# Shaping a nanobody against a Spirosoma DUF2508 protein

The target is a DUF2508 family protein from Spirosoma, possibly one domain of it: MRQPSYLSREQIAALSIDELGVEYEKAKRHFDTLLSYVETNNALKVPLQAQINAARIQYVLLRSREYSPVYFRHLKLAA

The starting binder is a 112-residue nanobody: EVQLVESGGGLVQAGGSLRLSCVASGIIIRFDKMAWYRQPPGNERDWVATISSRKINYADSVKGRFTVSRDNAKNTLYLQMNSLEPEDTATYYCWDMYLGIWGQGTLVTVSS

The site is largely helical. It mixes charged target residues (Lys28, Asp32, Glu39, Arg56, Arg63) with hydrophobic and aromatic ones (Phe31, Leu35, Tyr59, Tyr67, Tyr71, Phe72, Leu75).

All structures and outcomes here are model predictions, not experimental results. Numbering runs sequentially along each chain rather than by an antibody scheme. Swaps always name binder residues, and CDR1 to CDR3 are the binder's recognition loops. Each trial is compared with the working design, the best so far.

## CDR1 and its neighboring loops

Trial 1 makes Phe31→Leu/Asp32→Ser in CDR1. The starting binder has no reliable placement on the target, so neither old residue has known contacts. The predicted verdict is neutral. This smaller, uncharged pair also leaves the binder unplaced, and the start remains the working design.

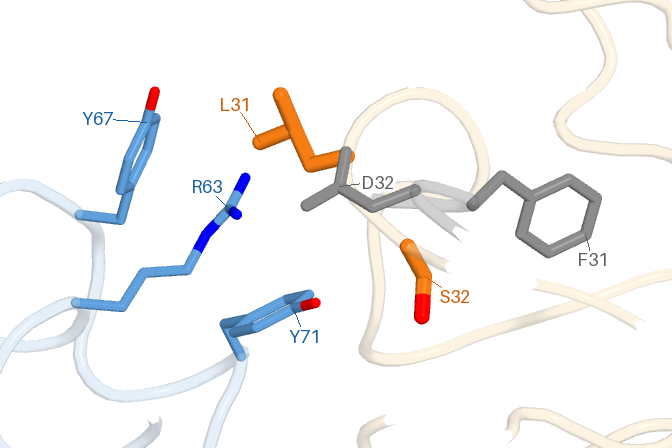
Phe31→Leu/Asp32→Ser near target Arg63, Tyr67 and Tyr71, with the old binder laid onto the new pose; close-ups show old side chains in gray, new ones in orange and target residues in blue. Only one of the repeated predictions is pictured each time, with dashes for its possible hydrogen bonds; the description keeps to bonds found in a majority of the models.

Trial 2 makes Phe31→Leu/Lys33→Arg/Ser53→Asp/Gly100→Asn across all three loops of the unplaced binder. The variant shows a gain in predicted affinity and becomes the working design. A pose emerges: Arg33 forms salt bridges with target Asp32 and Glu39 and lies against target Leu35. Asn100 rests on target Arg56, Asp53 grazes target Lys28, and Leu31 finds no steady partner. Arginine's broad charged tip plausibly suits the two acids, though no swap can be credited alone.

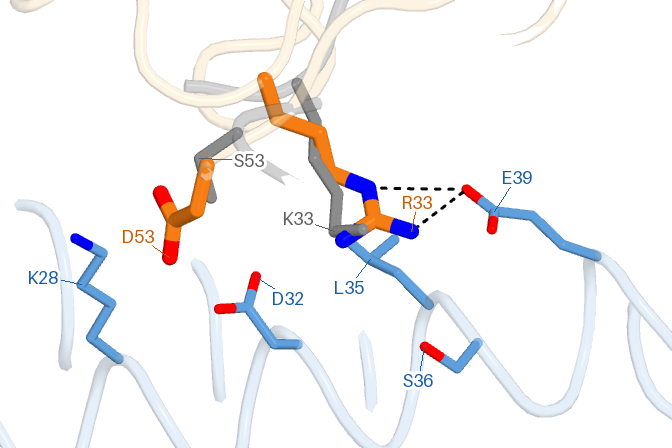
Lys33→Arg and Ser53→Asp beside target Lys28, Asp32, Leu35 and Glu39.

## CDR3 and the helical face

Trial 3 makes Arg30→Trp/Met97→Tyr/Tyr98→Ile/Asn100→Asp. Arg30 touches target Tyr24, Arg63 and Glu66, while the other three meet target Arg56. Tyr98 also nestles among target Lys28, Phe31, Leu35 and Tyr59 and hydrogen-bonds to target Asp32. The prediction is a large loss in affinity, with no dependable pose. Isoleucine lacks tyrosine's reach and hydroxyl, making position 98 one suspect among four.

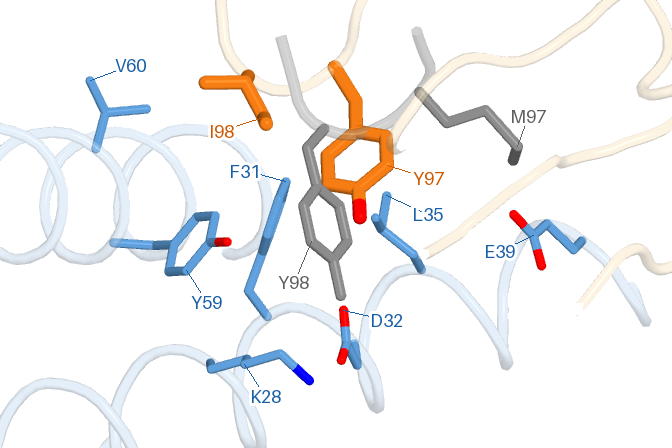
Tyr98→Ile and Met97→Tyr among target Phe31, Asp32, Leu35, Glu39 and Tyr59.

Trial 4 makes Ile27→Thr/Ile28→Gly/Tyr98→Asn/Asn100→Tyr. Both isoleucines lie against target Tyr67 and Tyr71, and Ile28 also meets target Arg63. Tyr98 and Asn100 sit as before. The modelled interface is far less stable, and the pose dissolves. Removing nonpolar bulk from two patches at once is a likely cause.

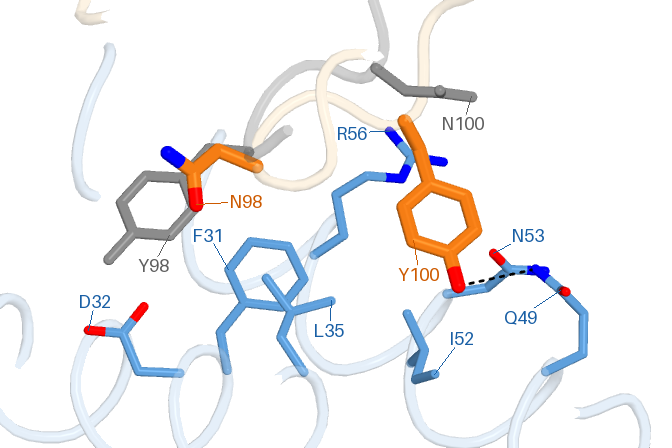
Tyr98→Asn and Asn100→Tyr near target Phe31, Asp32, Leu35 and Arg56.

## The flanks, from target Glu39 to Tyr71

Trial 5 makes Asn57→Lys in CDR2, where asparagine has no lasting target contact. The swap is neutral for predicted affinity and is not kept. Lysine does form a salt bridge with target Glu39. Such pairs may gain little when both partners must shed water to meet.

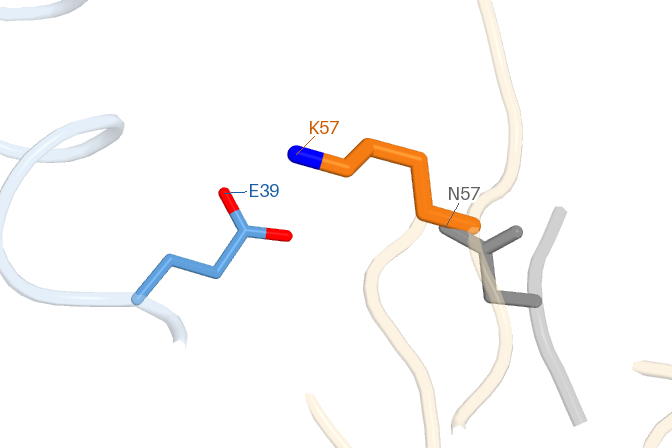
Asn57→Lys beside target Glu39.

Trial 6 makes Ile28→Pro. The isoleucine lies against target Arg63, Tyr67 and Tyr71, with a backbone hydrogen bond to that arginine. The predicted verdict is a gain, and the swap joins the working design. Proline itself only brushes target Tyr71, but the binder shifts. Leu31 now meets target Arg63 and Tyr67, and framework Val2 reaches target His74. Ile27 leaves target Tyr67, and Arg30 moves away from the like-charged target Arg63. Proline restricts the backbone, so the benefit probably comes through loop shape.

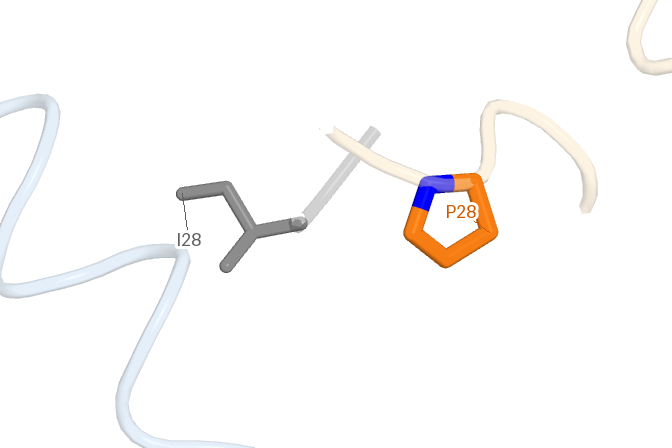
Ile28→Pro, with the old binder laid onto the new pose and no target residue close enough to draw.

Trial 7 makes Ile27→Val/Met97→Ile/Tyr98→Gln/Leu99→Thr. Ile27 covers target Val70 and Tyr71, Met97 target Leu35 and Glu39, and Leu99 target Tyr71 and His74. Tyr98 lies between target Phe31, Leu35 and Tyr59. The variant shows a steep fall in predicted affinity and cannot be placed reliably. Shorter or more polar side chains probably leave these surfaces poorly covered.

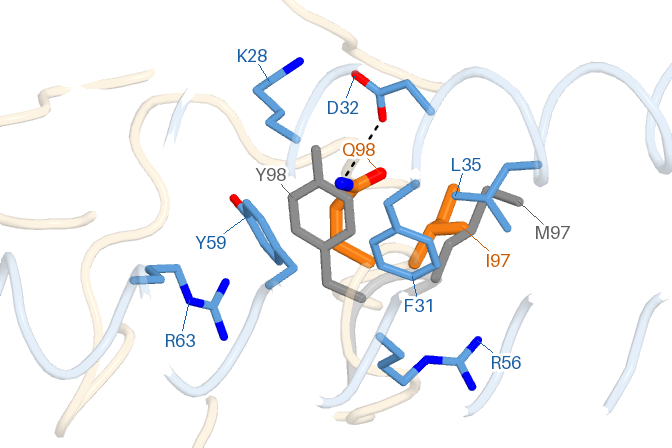
Tyr98→Gln and Met97→Ile near target Phe31, Leu35, Arg56 and Tyr59.

## CDR2 and the CDR1 contact patch

Trial 8 makes Ser52→Val, replacing a serine that just grazes target Lys28 and Asp32. The prediction is a large loss in affinity. Valine makes no steady contact, and the binder shifts, losing the contacts of Val2 and Leu31. New ones through Pro28 and Arg30 apparently do not compensate. The effect seems indirect, and the local contacts do not explain it.

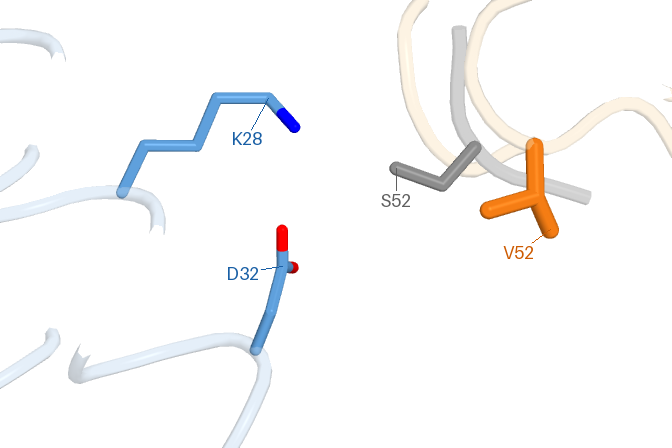
Ser52→Val beside target Lys28 and Asp32.

Trial 9 makes Leu31→Met/Thr50→Ser/Asp53→Thr/Ile101→Val. Leu31 touches target Arg63 and Tyr67, Thr50 hydrogen-bonds to and leans on target Glu39, Asp53 pairs with target Lys28, and Ile101 touches target His74. The modelled interface is much less stable. In a shifted pose, Met31 and Val101 lack steady partners, Ser50 keeps only the hydrogen bond, and Thr53 cannot form the salt bridge. Several small losses probably add up.

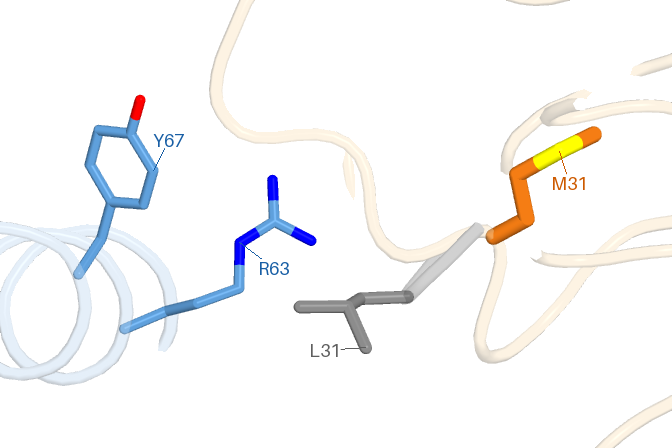
Leu31→Met near target Arg63 and Tyr67.

Trial 10 makes Ile27→Asp, where isoleucine rests on target Val70 and Tyr71. The swap sharply reduces predicted affinity, and no clear pose survives. This single change suggests that a charged group is a poor fit for this nonpolar patch.

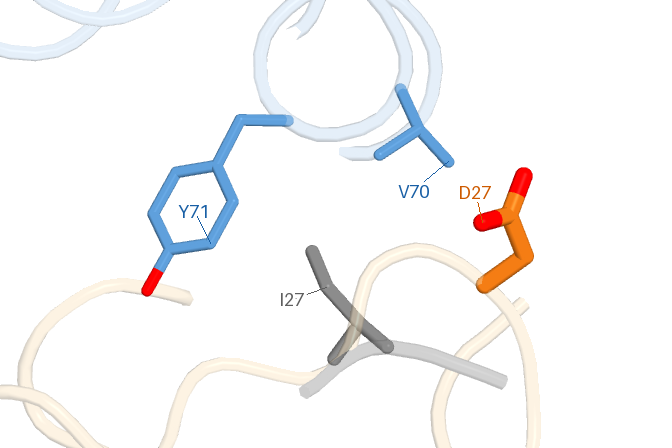
Ile27→Asp near target Val70 and Tyr71, with the variant laid onto the earlier design's pose.

Trial 11 makes Leu31→Glu/Asp32→Leu/Thr50→Arg/Asp96→Val. Leu31 and Thr50 sit as just described, and Asp96 has no steady target partner. The binder's Asp32 forms a salt bridge with target Arg63 and a hydrogen bond with target Tyr71. The predicted verdict is a heavy loss, with the binder unplaced. A charge at packed position 31 or a bulky arginine at 50 could each be responsible.

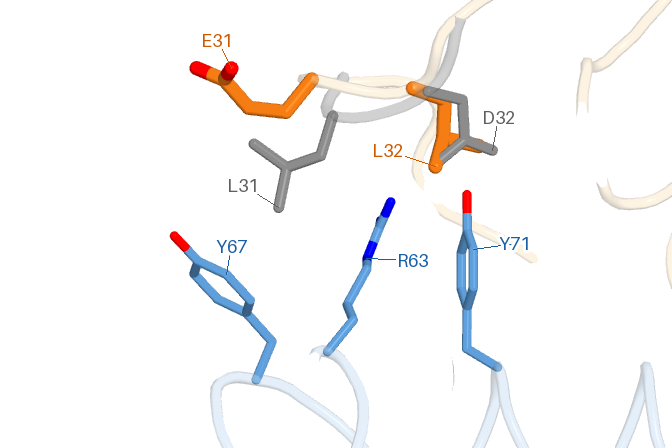
Leu31→Glu and Asp32→Leu near target Arg63, Tyr67 and Tyr71, with the variant laid onto the earlier design's pose.

Trial 12 makes Ser52→Asn, again at the serine skimming target Lys28 and Asp32. The variant shows a large drop in predicted affinity. Like valine, asparagine finds no steady partner, and Val2 and Leu31 lose their contacts as the binder moves. Since polar and nonpolar replacements behave alike, added bulk may be the trouble in this working design.

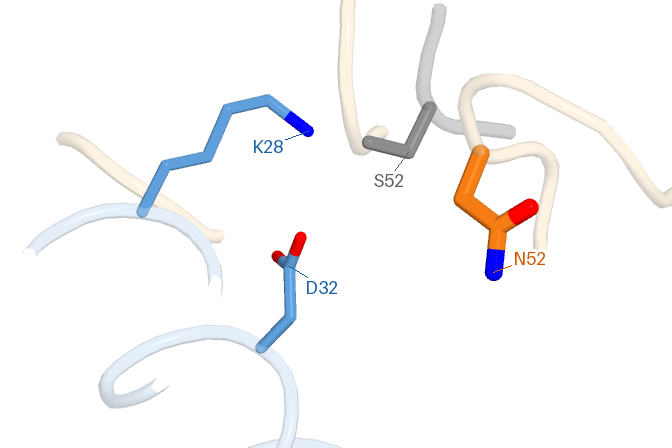
Ser52→Asn beside target Lys28 and Asp32.

## Around target Tyr59, Arg63 and His74

Trial 13 makes Leu31→Ile/Tyr98→Trp. Leu31 touches target Arg63 and Tyr67, while Tyr98 lies against target Phe31, Leu35 and Tyr59 and hydrogen-bonds to target Asp32. The prediction is a severe loss in affinity, without a trustworthy pose. Tryptophan is larger and lacks the hydroxyl, and isoleucine branches nearer the backbone than leucine. Either could spoil the fit.

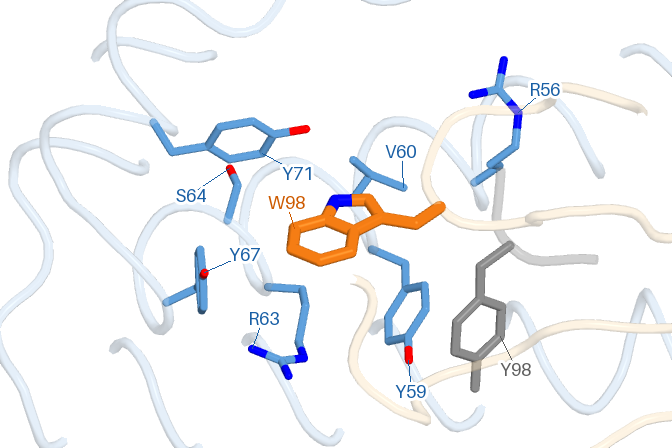
Tyr98→Trp near target Arg56, Tyr59, Val60 and Arg63.

Trial 14 makes Asp32→Ser/Asn57→Lys. The binder's Asp32 engages target Arg63 and Tyr71, while Asn57 has no steady partner. The modelled interface is more stable, and both swaps enter the working design. Ser32 gives up the old contacts, and Lys57 pairs with target Glu39. Both swaps appeared in neutral trials on earlier designs, so the gain may depend on their pairing or on the pose adopted since Pro28.

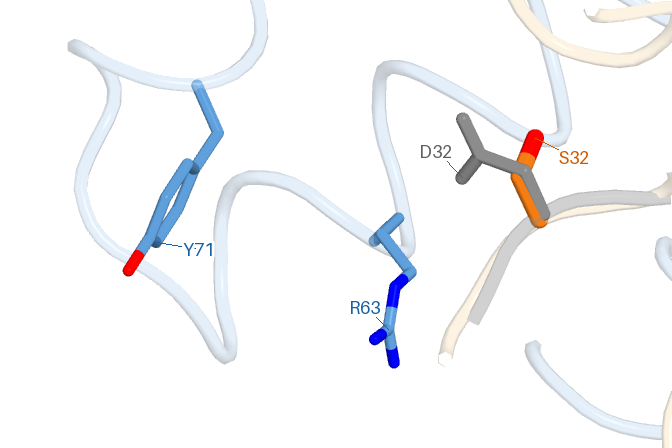
Asp32→Ser near target Arg63 and Tyr71.

Trial 15 makes Ser52→Val/Leu99→Ile. Ser52 now skims only target Lys28, and Leu99 touches target Phe72. The pair enhances predicted affinity and is carried forward. Ile99 spreads across target Phe72, His74 and Leu75, with a backbone hydrogen bond to the histidine. Ile27 gains contact with target Tyr71, and Leu31 a backbone bond to target Arg63. Val52 only brushes target Lys28 and Asp32. The broader packing at 99 is a plausible but unisolated cause, and valine's cost in trial 8 evidently depends on context.

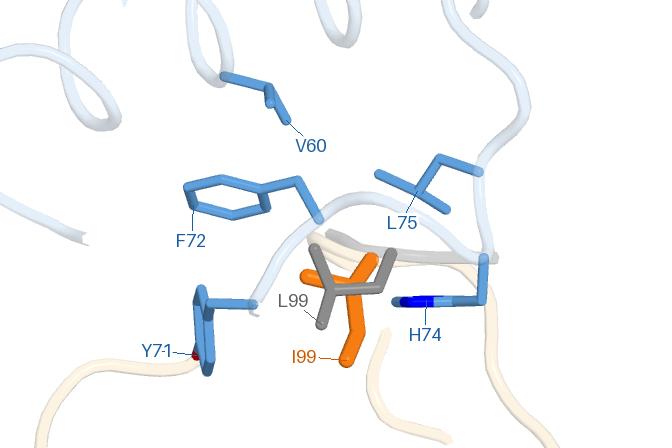
Leu99→Ile among target Tyr71, Phe72, His74 and Leu75.

## CDR3 and the charged residues around it

Trial 16 makes Asn100→Leu, where asparagine rests on target Arg56. The predicted verdict is a large loss. Leucine still touches that arginine, while Leu31 loses target Tyr67 and Trp47 gains target Thr40. These modest changes do not explain the drop, though asparagine may better suit the loop's shape or its charged neighbor.

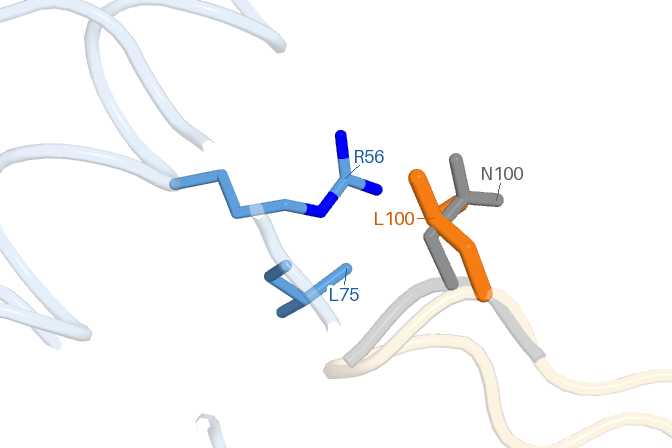
Asn100→Leu beside target Arg56 and Leu75.

Trial 17 makes Arg33→Tyr/Ile99→Val. Arg33 bridges target Asp32 and Glu39, and Ile99 covers target Phe72, His74 and Leu75. The variant shows far lower predicted affinity and no settled pose. Tyrosine cannot form the salt bridges and valine offers one carbon less for packing, so both may contribute.

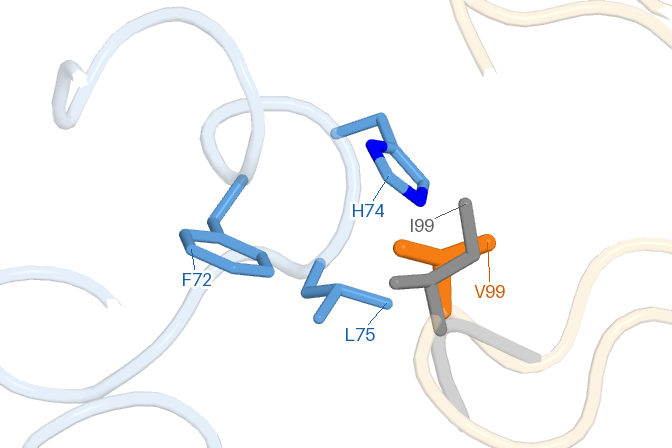
Ile99→Val near target Phe72, His74 and Leu75, with the variant laid onto the earlier design's pose.

Trial 18 makes Lys57→Thr/Tyr98→Arg. Lys57 pairs with target Glu39, and Tyr98 holds its usual place, now hydrogen-bonding to target Lys28 as well as Asp32. The prediction is a large loss in affinity, and the pose disappears. Threonine removes a charge pair, and arginine probably suits the nonpolar surroundings and nearby target Lys28 poorly.

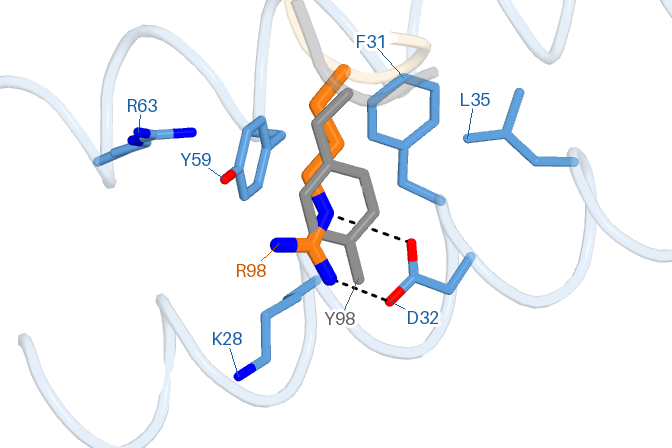
Tyr98→Arg among target Lys28, Phe31, Asp32, Leu35 and Tyr59.

## The whole interface

The best design comes from trial 15. It has a confident pose and is predicted to bind far better than the start: EVQLVESGGGLVQAGGSLRLSCVASGIPIRLSRMAWYRQPPGNERDWVATIVDRKIKYADSVKGRFTVSRDNAKNTLYLQMNSLEPEDTATYYCWDMYINIWGQGTLVTVSS

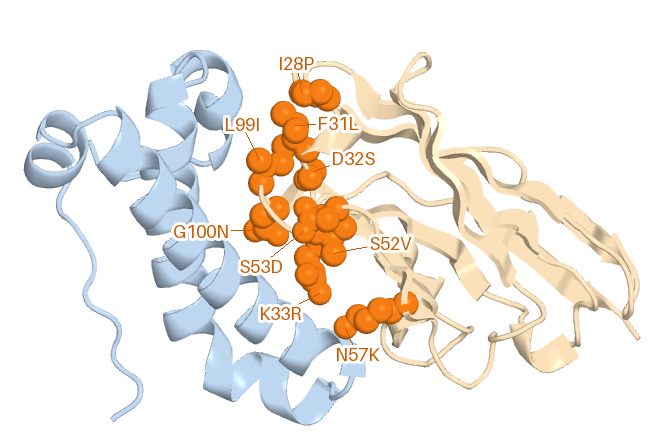
The final complex, with the target in pale blue, the binder in pale orange and side chains that differ from the start as orange spheres.

The predictions favor a CDR3 that lays Met97 on target Leu35, Tyr98 among target Phe31, Leu35 and Tyr59, and Ile99 over target Phe72, His74 and Leu75. Tyrosine supplies both a ring for packing and a hydroxyl for nearby charges. Every variant replacing it loses its pose, although each carries other swaps too. In CDR1, the predictions favor nonpolar Ile27 and Pro28 against target Tyr71, and Leu31 against target Arg63 and Tyr67.

Around this packing, they favor complementary polar groups: Arg33 for target Asp32 and Glu39, Lys57 and Thr50 for target Glu39, and Asp53 for target Lys28. The clearest things to avoid are aspartate at 27 and leucine in place of Asn100. Enlarging Ser52 is risky, as valine is tolerated only in a later design alongside Ile99. A new salt bridge alone need not raise predicted affinity, so each swap is best judged by what it does to the whole pose.